Our target was the H-type small acid-soluble spore protein from Bacillaceae.

Target sequence: MSQYKKVSTCCGSTIKEDKTCDCPCQLIIALFNLLYRVDAGVTRVLYNGRPVGLHGAVDYEDGGTATVKFTENGIEQTIIVDSANDNVLYSFENVTKIEVTCVGDTCVGSVGVNGMTEPCR

Starting antibody Fv: VH: EVQLVQSGAEVKKPGASVKVSCKASGYTFTDYLIHWVRQAPGQGLEWIGYIDILEDWATYRRKFQGRVTMTADTSTSTVYMELSSLRSEDTAVYYCARDDGVYYSYRYLDYWGQGTLVTVSS VL: DVQVTQSPSSLSASVGDRVTITCRSSQSIDSYNRPRSLSWYLHKPGKAPQLLIYEASNRASGVPDRFSGSGSGTDFTLTISSLQPEDFATYYCQQRRAYRLTFGQGTKVEIK

Computed backbone of the complex, before any changes:
């Protein structure tokens, strides 16, 4: 049985810091994965779209060193995973693109998303 | 009703290849991964690899790299596992199993095929 | 690579006994953003493996209350609170860190 619960991050009774919006960030999607298999020397685009907040982890499954780039507010944010560093947490706002580049053996893994949010207004 | 129905038992000589099929029904075929697991006589369960049907690629345990190929036919909702250069130690029951990994990772193998005995003998 | 070791490799117990099987992972499988990916399966000769426990502690549909799972990090336990005759089987833990799976070596439970 899959257990998914919608978690509201809207302004609760103890709102104290984000006074510029009624509900700072709406949760769009709770859990999913962007699986990748990328041959050495190749770059694959996993996401290219409207700006979204993304919160989760990049996972290494097998292969060489994967460089995962998130374009956050037009600036590349880089996460590297390999057999020694196989799970790296991330939290980025306004992501428009995710790319994976592989060095070494064919890279296999995932970009896991625990939360996907709309930009706060 | 989710079902995975596998092809029948095979007897092969060393050096040959075997291709086992796994026909899925009762769900959207491309939404799920299919894993292959085997059990040799007197041994435990051994993971072989999986296929991502939607993206059309597979990943194998290193010991099987170069000898195993997994493919899918979406028109028949069937996954195939081919194991080449067979040896006597490849004698085992081979299972296909469904994984809900595309939408909710880190779950479990929820439905299994009935198993296919592959016997490799001279 | 993550490795998974079960203990004991076999045990004998009487009907009604409490049975405990452990599974140890070489690396932590807990993650802030991912559920614990440790499952337990029951396997009888001539049948497909049957899922008992997923995400370390959740019973699969139709699994009796006597089966329970616990643990986190590197150490996980399957408990059968009152062993029944039909529980004679080999039990496997299965670790998963992404989409690769690793099975433990198995624990054979013999009813005596």
């Amino acid at each position: 049985m899959s257990q998914y619960k919608k978690v509201s991050t809207c302004c609760g009774s103890t709102i104290k810091e984000d006074k510029t919006c009624d509900c700072p960030c709406q949760l769009i999607i709770a859990l999913f994965n962007l699986l990748y298999r990328v041959d050495a020397g190749v770059t694959r685009v996993l996401y290219n779209g409207r700006p979204v907040g993304l919160h989760g982890a990049v996972d290494y499954e097998d292969g060489g060193t994967a460089t995962v780039k998130f374009t956050e507010n037009g600036i590349e944010q880089t996460i590297i995973v390999d057999s020694a560093n196989d799970n790296v947490l991330y939290s980025f706002e306004n992501v428009t693109k995710i790319e994976v580049t592989c060095v070494g053996d064919t890279c296999v893994g995932s970009v896991g998303v625990n939360g996907m949010t709309e930009p706060c207004r | 009703e989710v079902q995975l129905v596998q092809s029948g038992a095979e007897v092969k000589k060393p050096g040959a290849s075997v291709k086992v099929s796994c026909k899925a029904s009762g769900y959207t075929f491309t939404d799920y991964l299919i894993h292959w697991v085997r059990q040799a006589p007197g041994q435990g369960l051994e993971w072989i690899g999986y296929i991502d049907i939607l993206e059309d690629w597979a990943t194998y345990r290193r010991k099987f790299q170069g000898r195993v190929t997994m493919t899918a036919d979406t028109s028949t909702s069937t996954v195939y596992m081919e194991l080449s250069s067979l040896r006597s130690e490849d004698t085992a029951v081979y299972y296909c199993a469904r994984d809900d990994g595309v939408y909710y990772s880190y779950r479990y193998l929820d439905y299994w095929g009935q198993g296919t005995l592959v016997t490799v003998s001279s | 690579d993550v490795q998974v070791t079960q203990s004991p490799s076999s045990l004998s117990a009487s009907v009604g006994d409490r049975v405990t099987i452990t599974c140890r992972s070489s690396q932590s499988i807990d993650s802030y953003n991912r559920p614990r990916s440790l499952s337990w399966y029951l396997h009888k000769p001539g049948k497909a493996p049957q899922l008992l426990i997923y995400e370390a502690s959740n019973r699969a549909s139709g699994v009796p209350d006597r089966f329970s799972g616990s643990g986190s990090g590197t150490d996980f336990t399957l408990t059968i609170s009152s062993l029944q005759p039909e529980d004679f089987a080999t039990y496997y833990c299965q670790q998963r860190r992404a989409y690769r799976l690793t099975f433990g070596q198995g624990t054979k439970v013999e009813i005596k």

Nothing was measured in a lab: every structure and outcome here came from computer prediction.

## Design 1

Once H:V102Q/L:R34S was introduced, the predicted interaction weakened. (H: and L: mark the binder's heavy and light chains, each numbered sequentially; unprefixed residues are the target's.) In CDR-L1, L:R34 had made a hydrogen bond to N33 and a salt bridge with D59, while H:V102 in CDR-H3 only grazed N33. A short, neutral serine could not replace that salt bridge, a plausible cost, though the variant had no reliable pose to inspect. The starting Fv remained the parent sequence, our best so far.

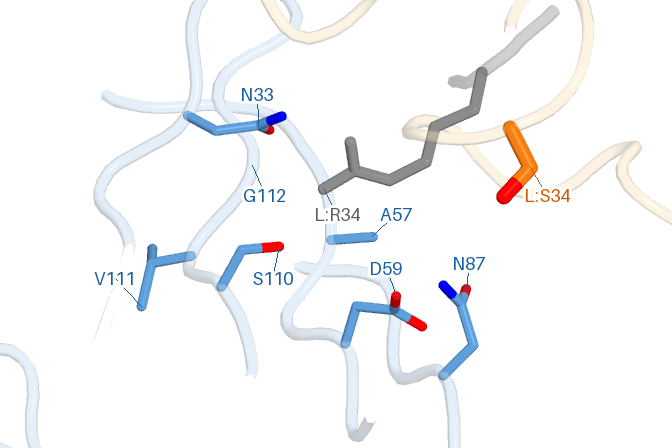
L:R34S near N33 and D59, with the old side chain gray, the new one orange and target residues blue. Each close-up shows one of several predicted models, with close polar atoms joined by dashes; only those that persist from model to model count as bonds in the text.

## Design 2

Modeling suggested that, upon H:W57F/H:R107D/L:S31Y, the binder lost affinity. H:W57 in CDR-H2 had lain across L35, Y36 and R37, and a smaller ring may have covered that strand less well. L:S31 had only brushed N87, and H:R107 had no steady partner. With the new pose uncertain, we could not apportion the loss.

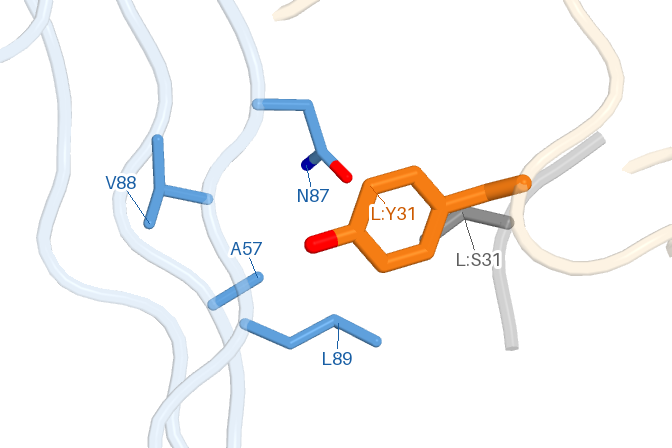
L:S31Y near N87 and L89, with the variant overlaid on the parent's pose.

## Design 3

As far as predicted binding went, H:V102D/H:R107Y was detrimental. Neither CDR-H3 residue had engaged the target much, and the variant could not be placed confidently, so contacts did not explain this. Perhaps a more negative loop suited the acidic surface around D59 poorly.

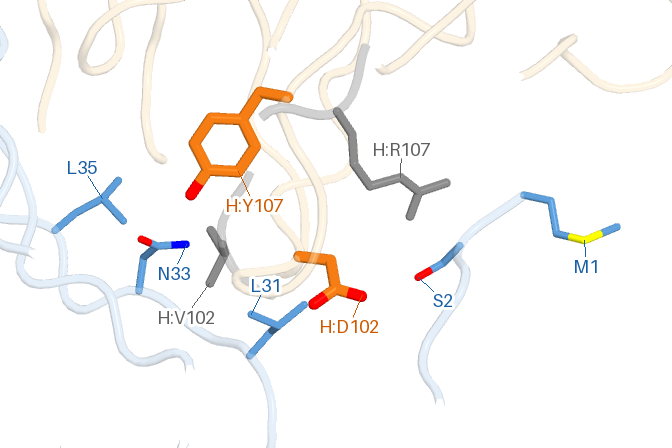
H:V102D/H:R107Y overlaid on the parent's pose, with L31, N33 and L35.

## Design 4

Relative to the parent sequence, H:E55Q/L:R100N was predicted to bind worse. H:E55 had no steady contact, but L:R100 in CDR-L3 had made a backbone hydrogen bond to E61 and a salt bridge with D62. No dependable pose emerged, but asparagine presumably lacked the charge and reach for that acidic pair.

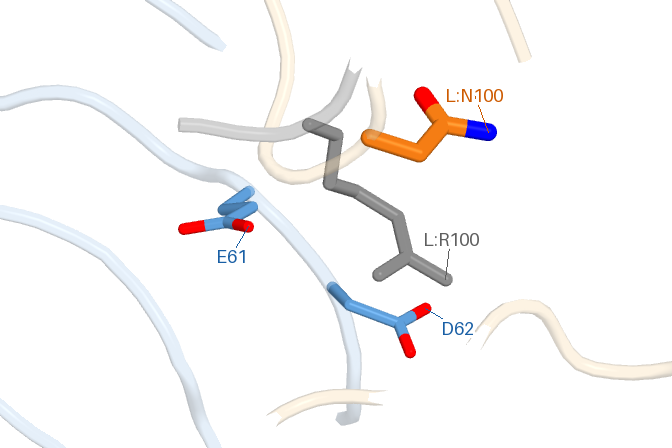
L:R100N beside E61 and D62, overlaid on the parent's pose.

## Design 5

For H:S105G/H:R107L, the computed binding outlook was negative. H:S105 had hydrogen-bonded to N33; glycine removed its hydroxyl and may have loosened CDR-H3. Replacing H:R107 cost a positive charge but no steady contact. The pose was unresolved, and either change could have mattered.

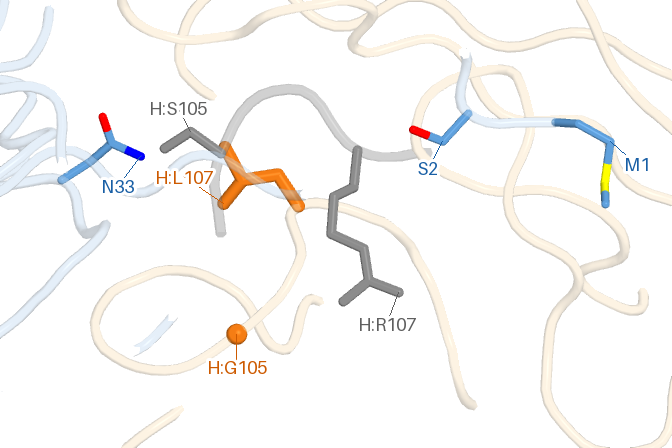
H:S105G/H:R107L with M1, S2 and N33.

## Design 6

Once H:W57S/H:Y108W/L:N33Q was introduced, the predicted interaction weakened sharply. H:Y108 had no steady partner, and L:N33 had only skimmed A57, L89 and N114. Even without a trustworthy pose, that made H:W57S the natural suspect, since serine offered little of tryptophan's broad surface to L35, Y36 and R37.

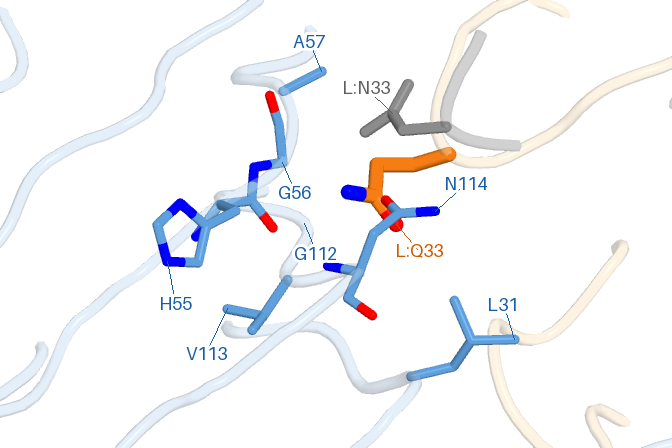
L:N33Q near A57 and N114, overlaid on the parent's pose.

## Design 7

Modeling suggested that, with H:R107K/L:Y32W/L:R34S, affinity fell. Lysine kept the heavy-chain charge, while tryptophan enlarged a ring that had rested on L89. The new arrangement was unclear, but both designs containing L:R34S had now lost ground, consistent with a useful salt bridge to D59.

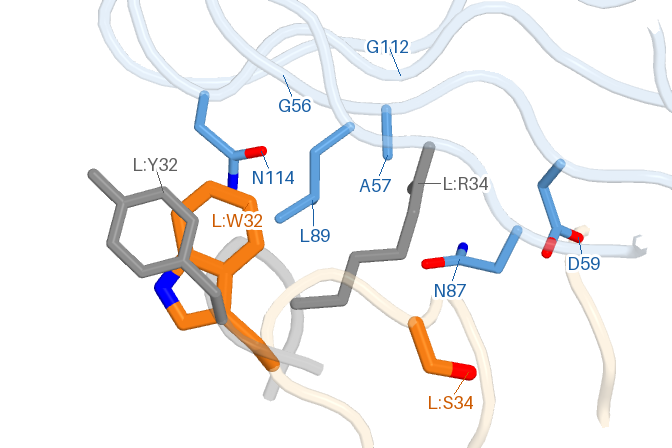
L:Y32W/L:R34S with D59, N87 and L89.

## Design 8

For predicted binding, H:Y50R/L:N33V was harmful. H:Y50 in CDR-H2 had hydrogen-bonded to E61, whereas L:N33 was peripheral. You might expect arginine to suit a glutamate, but the variant found no convincing pose. Perhaps tyrosine's rigid ring positioned its donor better, although the valine could also have contributed.

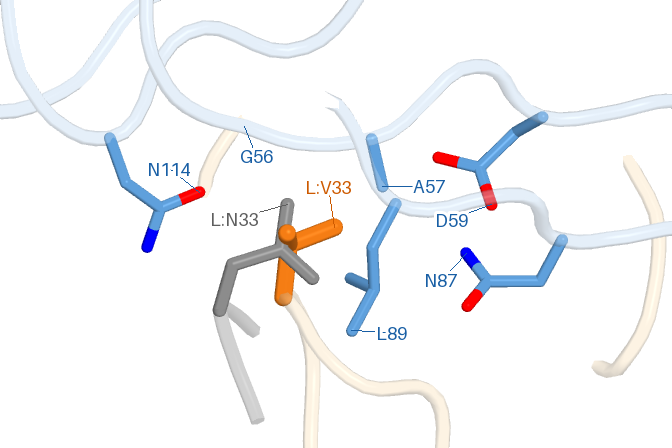
L:N33V near A57, L89 and N114, overlaid on the parent's pose.

## Design 9

Compared with the parent sequence, H:W57F/H:Y103F/H:Y106F was expected to bind less well. H:Y103 had only grazed L31 and F32, and H:Y106 had no steady contact. The pose was again uncertain, but shrinking H:W57 was a recurring suspect. We had still carried no mutation forward.

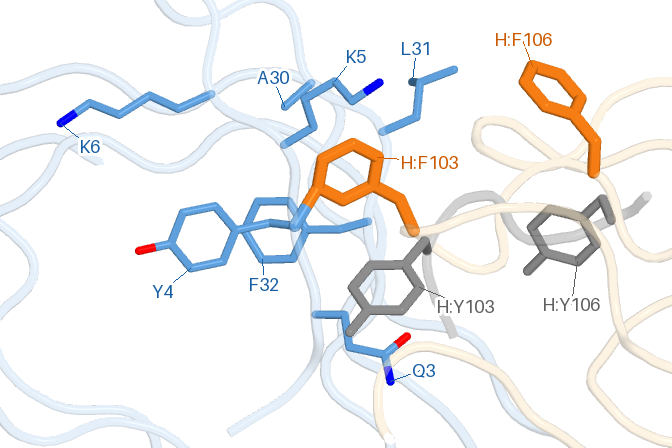
H:Y103F/H:Y106F with target residues including L31 and F32.

## Design 10

For H:Y103R/L:R36Y/L:A98N, the computed binding outlook was strongly positive. Where tyrosine had hardly engaged, H:R103 made a backbone-to-backbone hydrogen bond with N33 and leaned on L35. L:N98 kept alanine's contact with E61, and its amide added a hydrogen bond to the Y60 backbone. Position L:36 had no steady contact before or after.

Elsewhere, H:Y106 gained contact with D59 and a hydrogen bond to S110, while L:Y99 lost its packing against N33 and L:R100 its backbone bond to E61. Gripping the backbones of two target strands plausibly explained the gain, though no mutation was tested alone. All three entered the parent sequence.

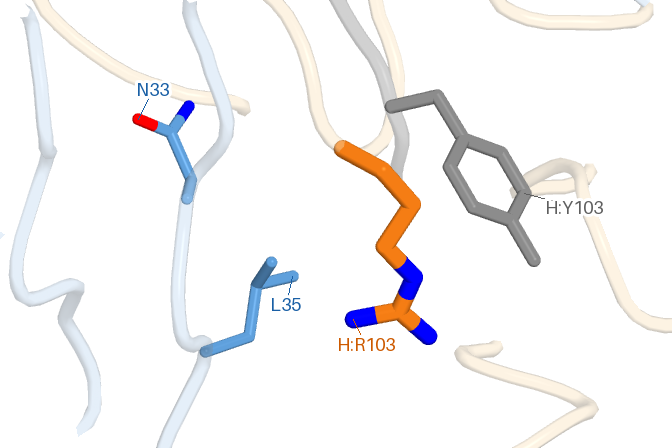
H:Y103R beside N33 and L35.

## Design 11

Once H:D52Y/H:S105R was introduced, the predicted interaction strengthened. In CDR-H2, H:Y52 settled against L35, which aspartate had scarcely reached, giving the leucine a more hydrophobic neighbor. H:S105 by then only brushed N33; the longer arginine hydrogen-bonded to it, formed a salt bridge with D59 and lay against G112.

H:V102 also gained a backbone-to-backbone bond with N33, while H:Y104 left L31 and L:N33 lost its contacts with L89 and N114. Either mutation could have driven the gain, and both joined the parent sequence.

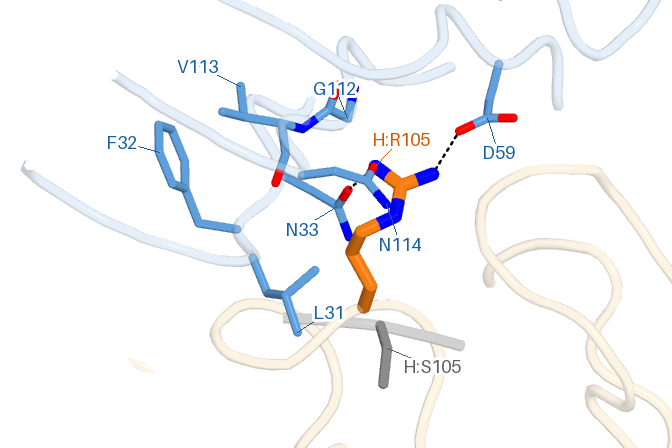
H:S105R with N33, D59 and G112.

## Design 12

Modeling suggested that, upon H:T59V/L:Y32F, the binder retained about the same affinity. Valine sat against V108 as threonine had, and phenylalanine kept tyrosine's contact with L89. Both partners were hydrophobic, so the lost hydroxyls were probably dispensable. The parent sequence stayed unchanged.

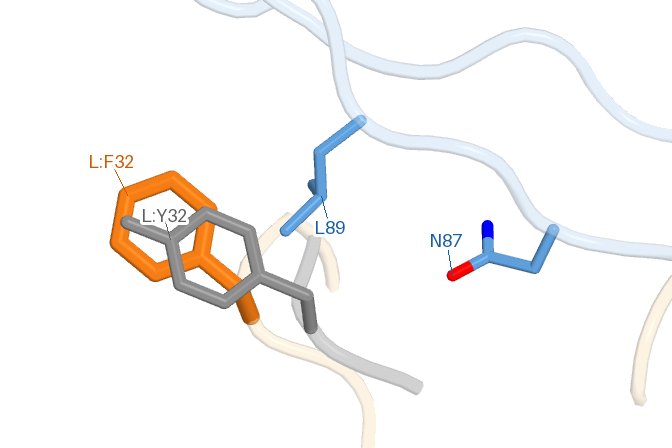
L:Y32F beside N87 and L89.

## Design 13

As far as predicted binding went, H:R105Y/L:Y32H was roughly neutral. H:Y105 gave up arginine's contacts with N33, D59 and G112 and rested on L31. L:H32 stayed against L89 and added packing and a backbone hydrogen bond with N87, while L:N33 engaged N114 again. The gains may have offset the losses, and neither mutation was kept.

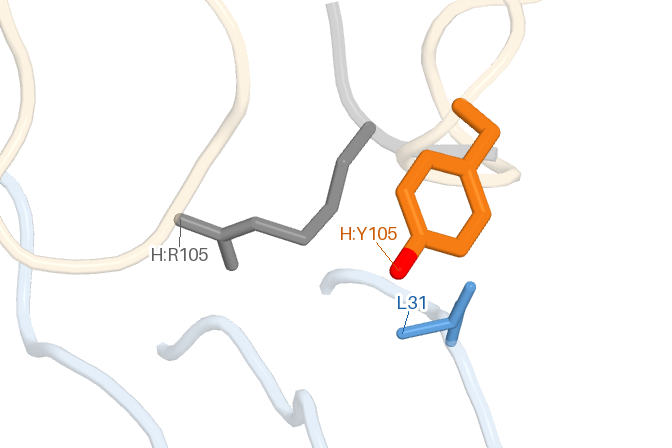
H:R105Y beside L31, with the parent overlaid on the new pose.

## Design 14

Relative to the parent sequence, H:W57Y/H:R103W/L:Y99N was predicted to bind far worse. H:Y57 held Y36 and R37 but lost L35 and V108. L:Y99 had hydrogen-bonded to N33 and pressed on L35; asparagine merely skimmed L35 and E61. H:W103 lay against F32, whereas the arginine by then only grazed L31 and F32.

H:L33 also lost L35. CDR-L1 rearranged its contacts: L:R34 switched from D59 to D86, and L:N33 replaced L:Y32 against L89. Uncovering L35 from several sides seemed the likeliest cause of the drop.

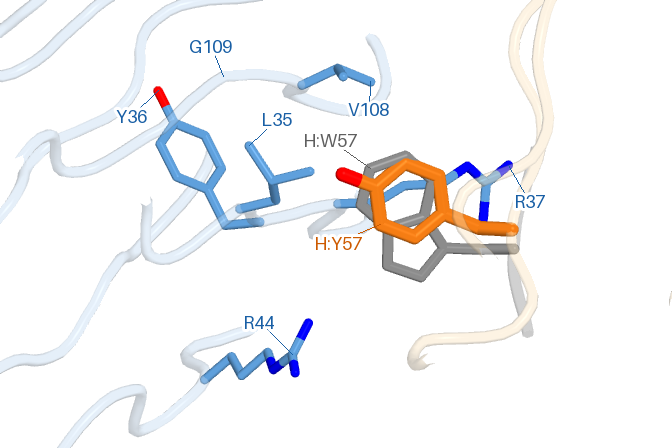
H:W57Y with L35, Y36, R37 and V108.

## Design 15

For H:W57Q/H:T59F/L:Y99Q, the computed binding outlook was strongly negative. Two aromatic residues that had covered L35 became flexible, polar glutamines, and phenylalanine may have crowded V108, where threonine and valine had both fitted. Without a reliable pose, this remained an inference.

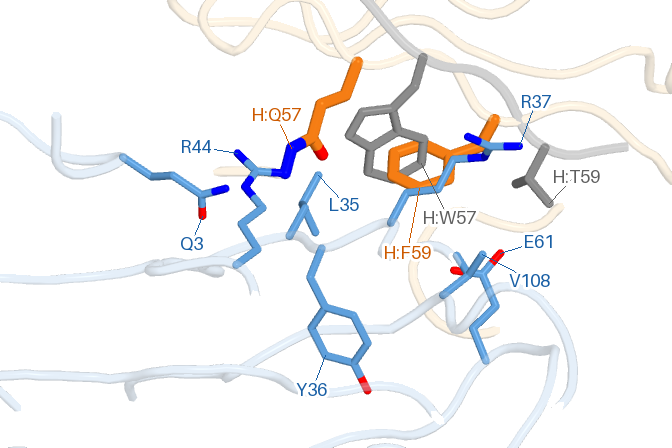
H:W57Q/H:T59F with L35, Y36, R37 and V108.

## What the predictions favored

The best overall was design 11, carrying H:D52Y/H:Y103R/H:S105R/L:R36Y/L:A98N. Its modeled interface was confident, and it was predicted to bind far better than the start.

Final sequence: VH: EVQLVQSGAEVKKPGASVKVSCKASGYTFTDYLIHWVRQAPGQGLEWIGYIYILEDWATYRRKFQGRVTMTADTSTSTVYMELSSLRSEDTAVYYCARDDGVRYRYRYLDYWGQGTLVTVSS VL: DVQVTQSPSSLSASVGDRVTITCRSSQSIDSYNRPYSLSWYLHKPGKAPQLLIYEASNRASGVPDRFSGSGSGTDFTLTISSLQPEDFATYYCQQRRNYRLTFGQGTKVEIK

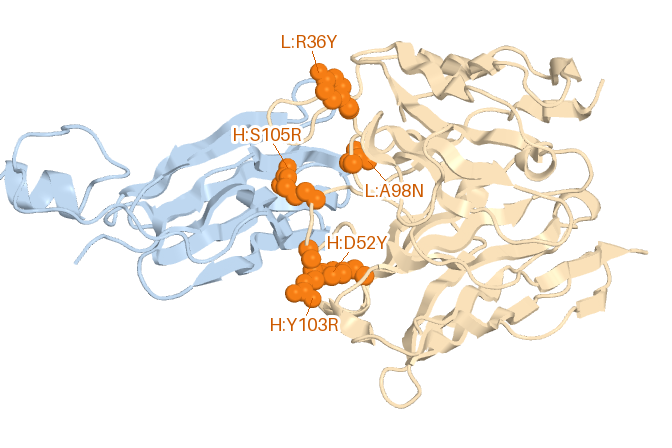
The final complex, with the target pale blue, the binder pale orange and side chains that differ from the start as orange spheres.

So what did this target want? First, the predictions favored hydrophobic and aromatic cover over L35, supplied by H:L33, H:Y52, H:W57 and L:Y99. A compact threonine or valine at H:59 suited V108, and a tyrosine or phenylalanine ring at L:32 suited L89.

Second, they favored positive side chains facing the target's acids: L:R34 and H:R105 at D59, H:R62 and L:R100 at D62, and L:R97 at D86. Of these, H:R105 appeared replaceable when other contacts formed. With the charges reversed, H:E55 paired with R44.

Third, they favored hydrogen bonds to the target's strands: H:Y50 to E61, L:N98 to the Y60 backbone, and L:Y99 and the CDR-H3 backbone to N33.

The changes to avoid were shrinking H:W57, swapping L:Y99 for an amide side chain, and removing the charge at L:R34 or L:R100. These were only ever tested alongside other mutations, but every design containing one was predicted to bind worse.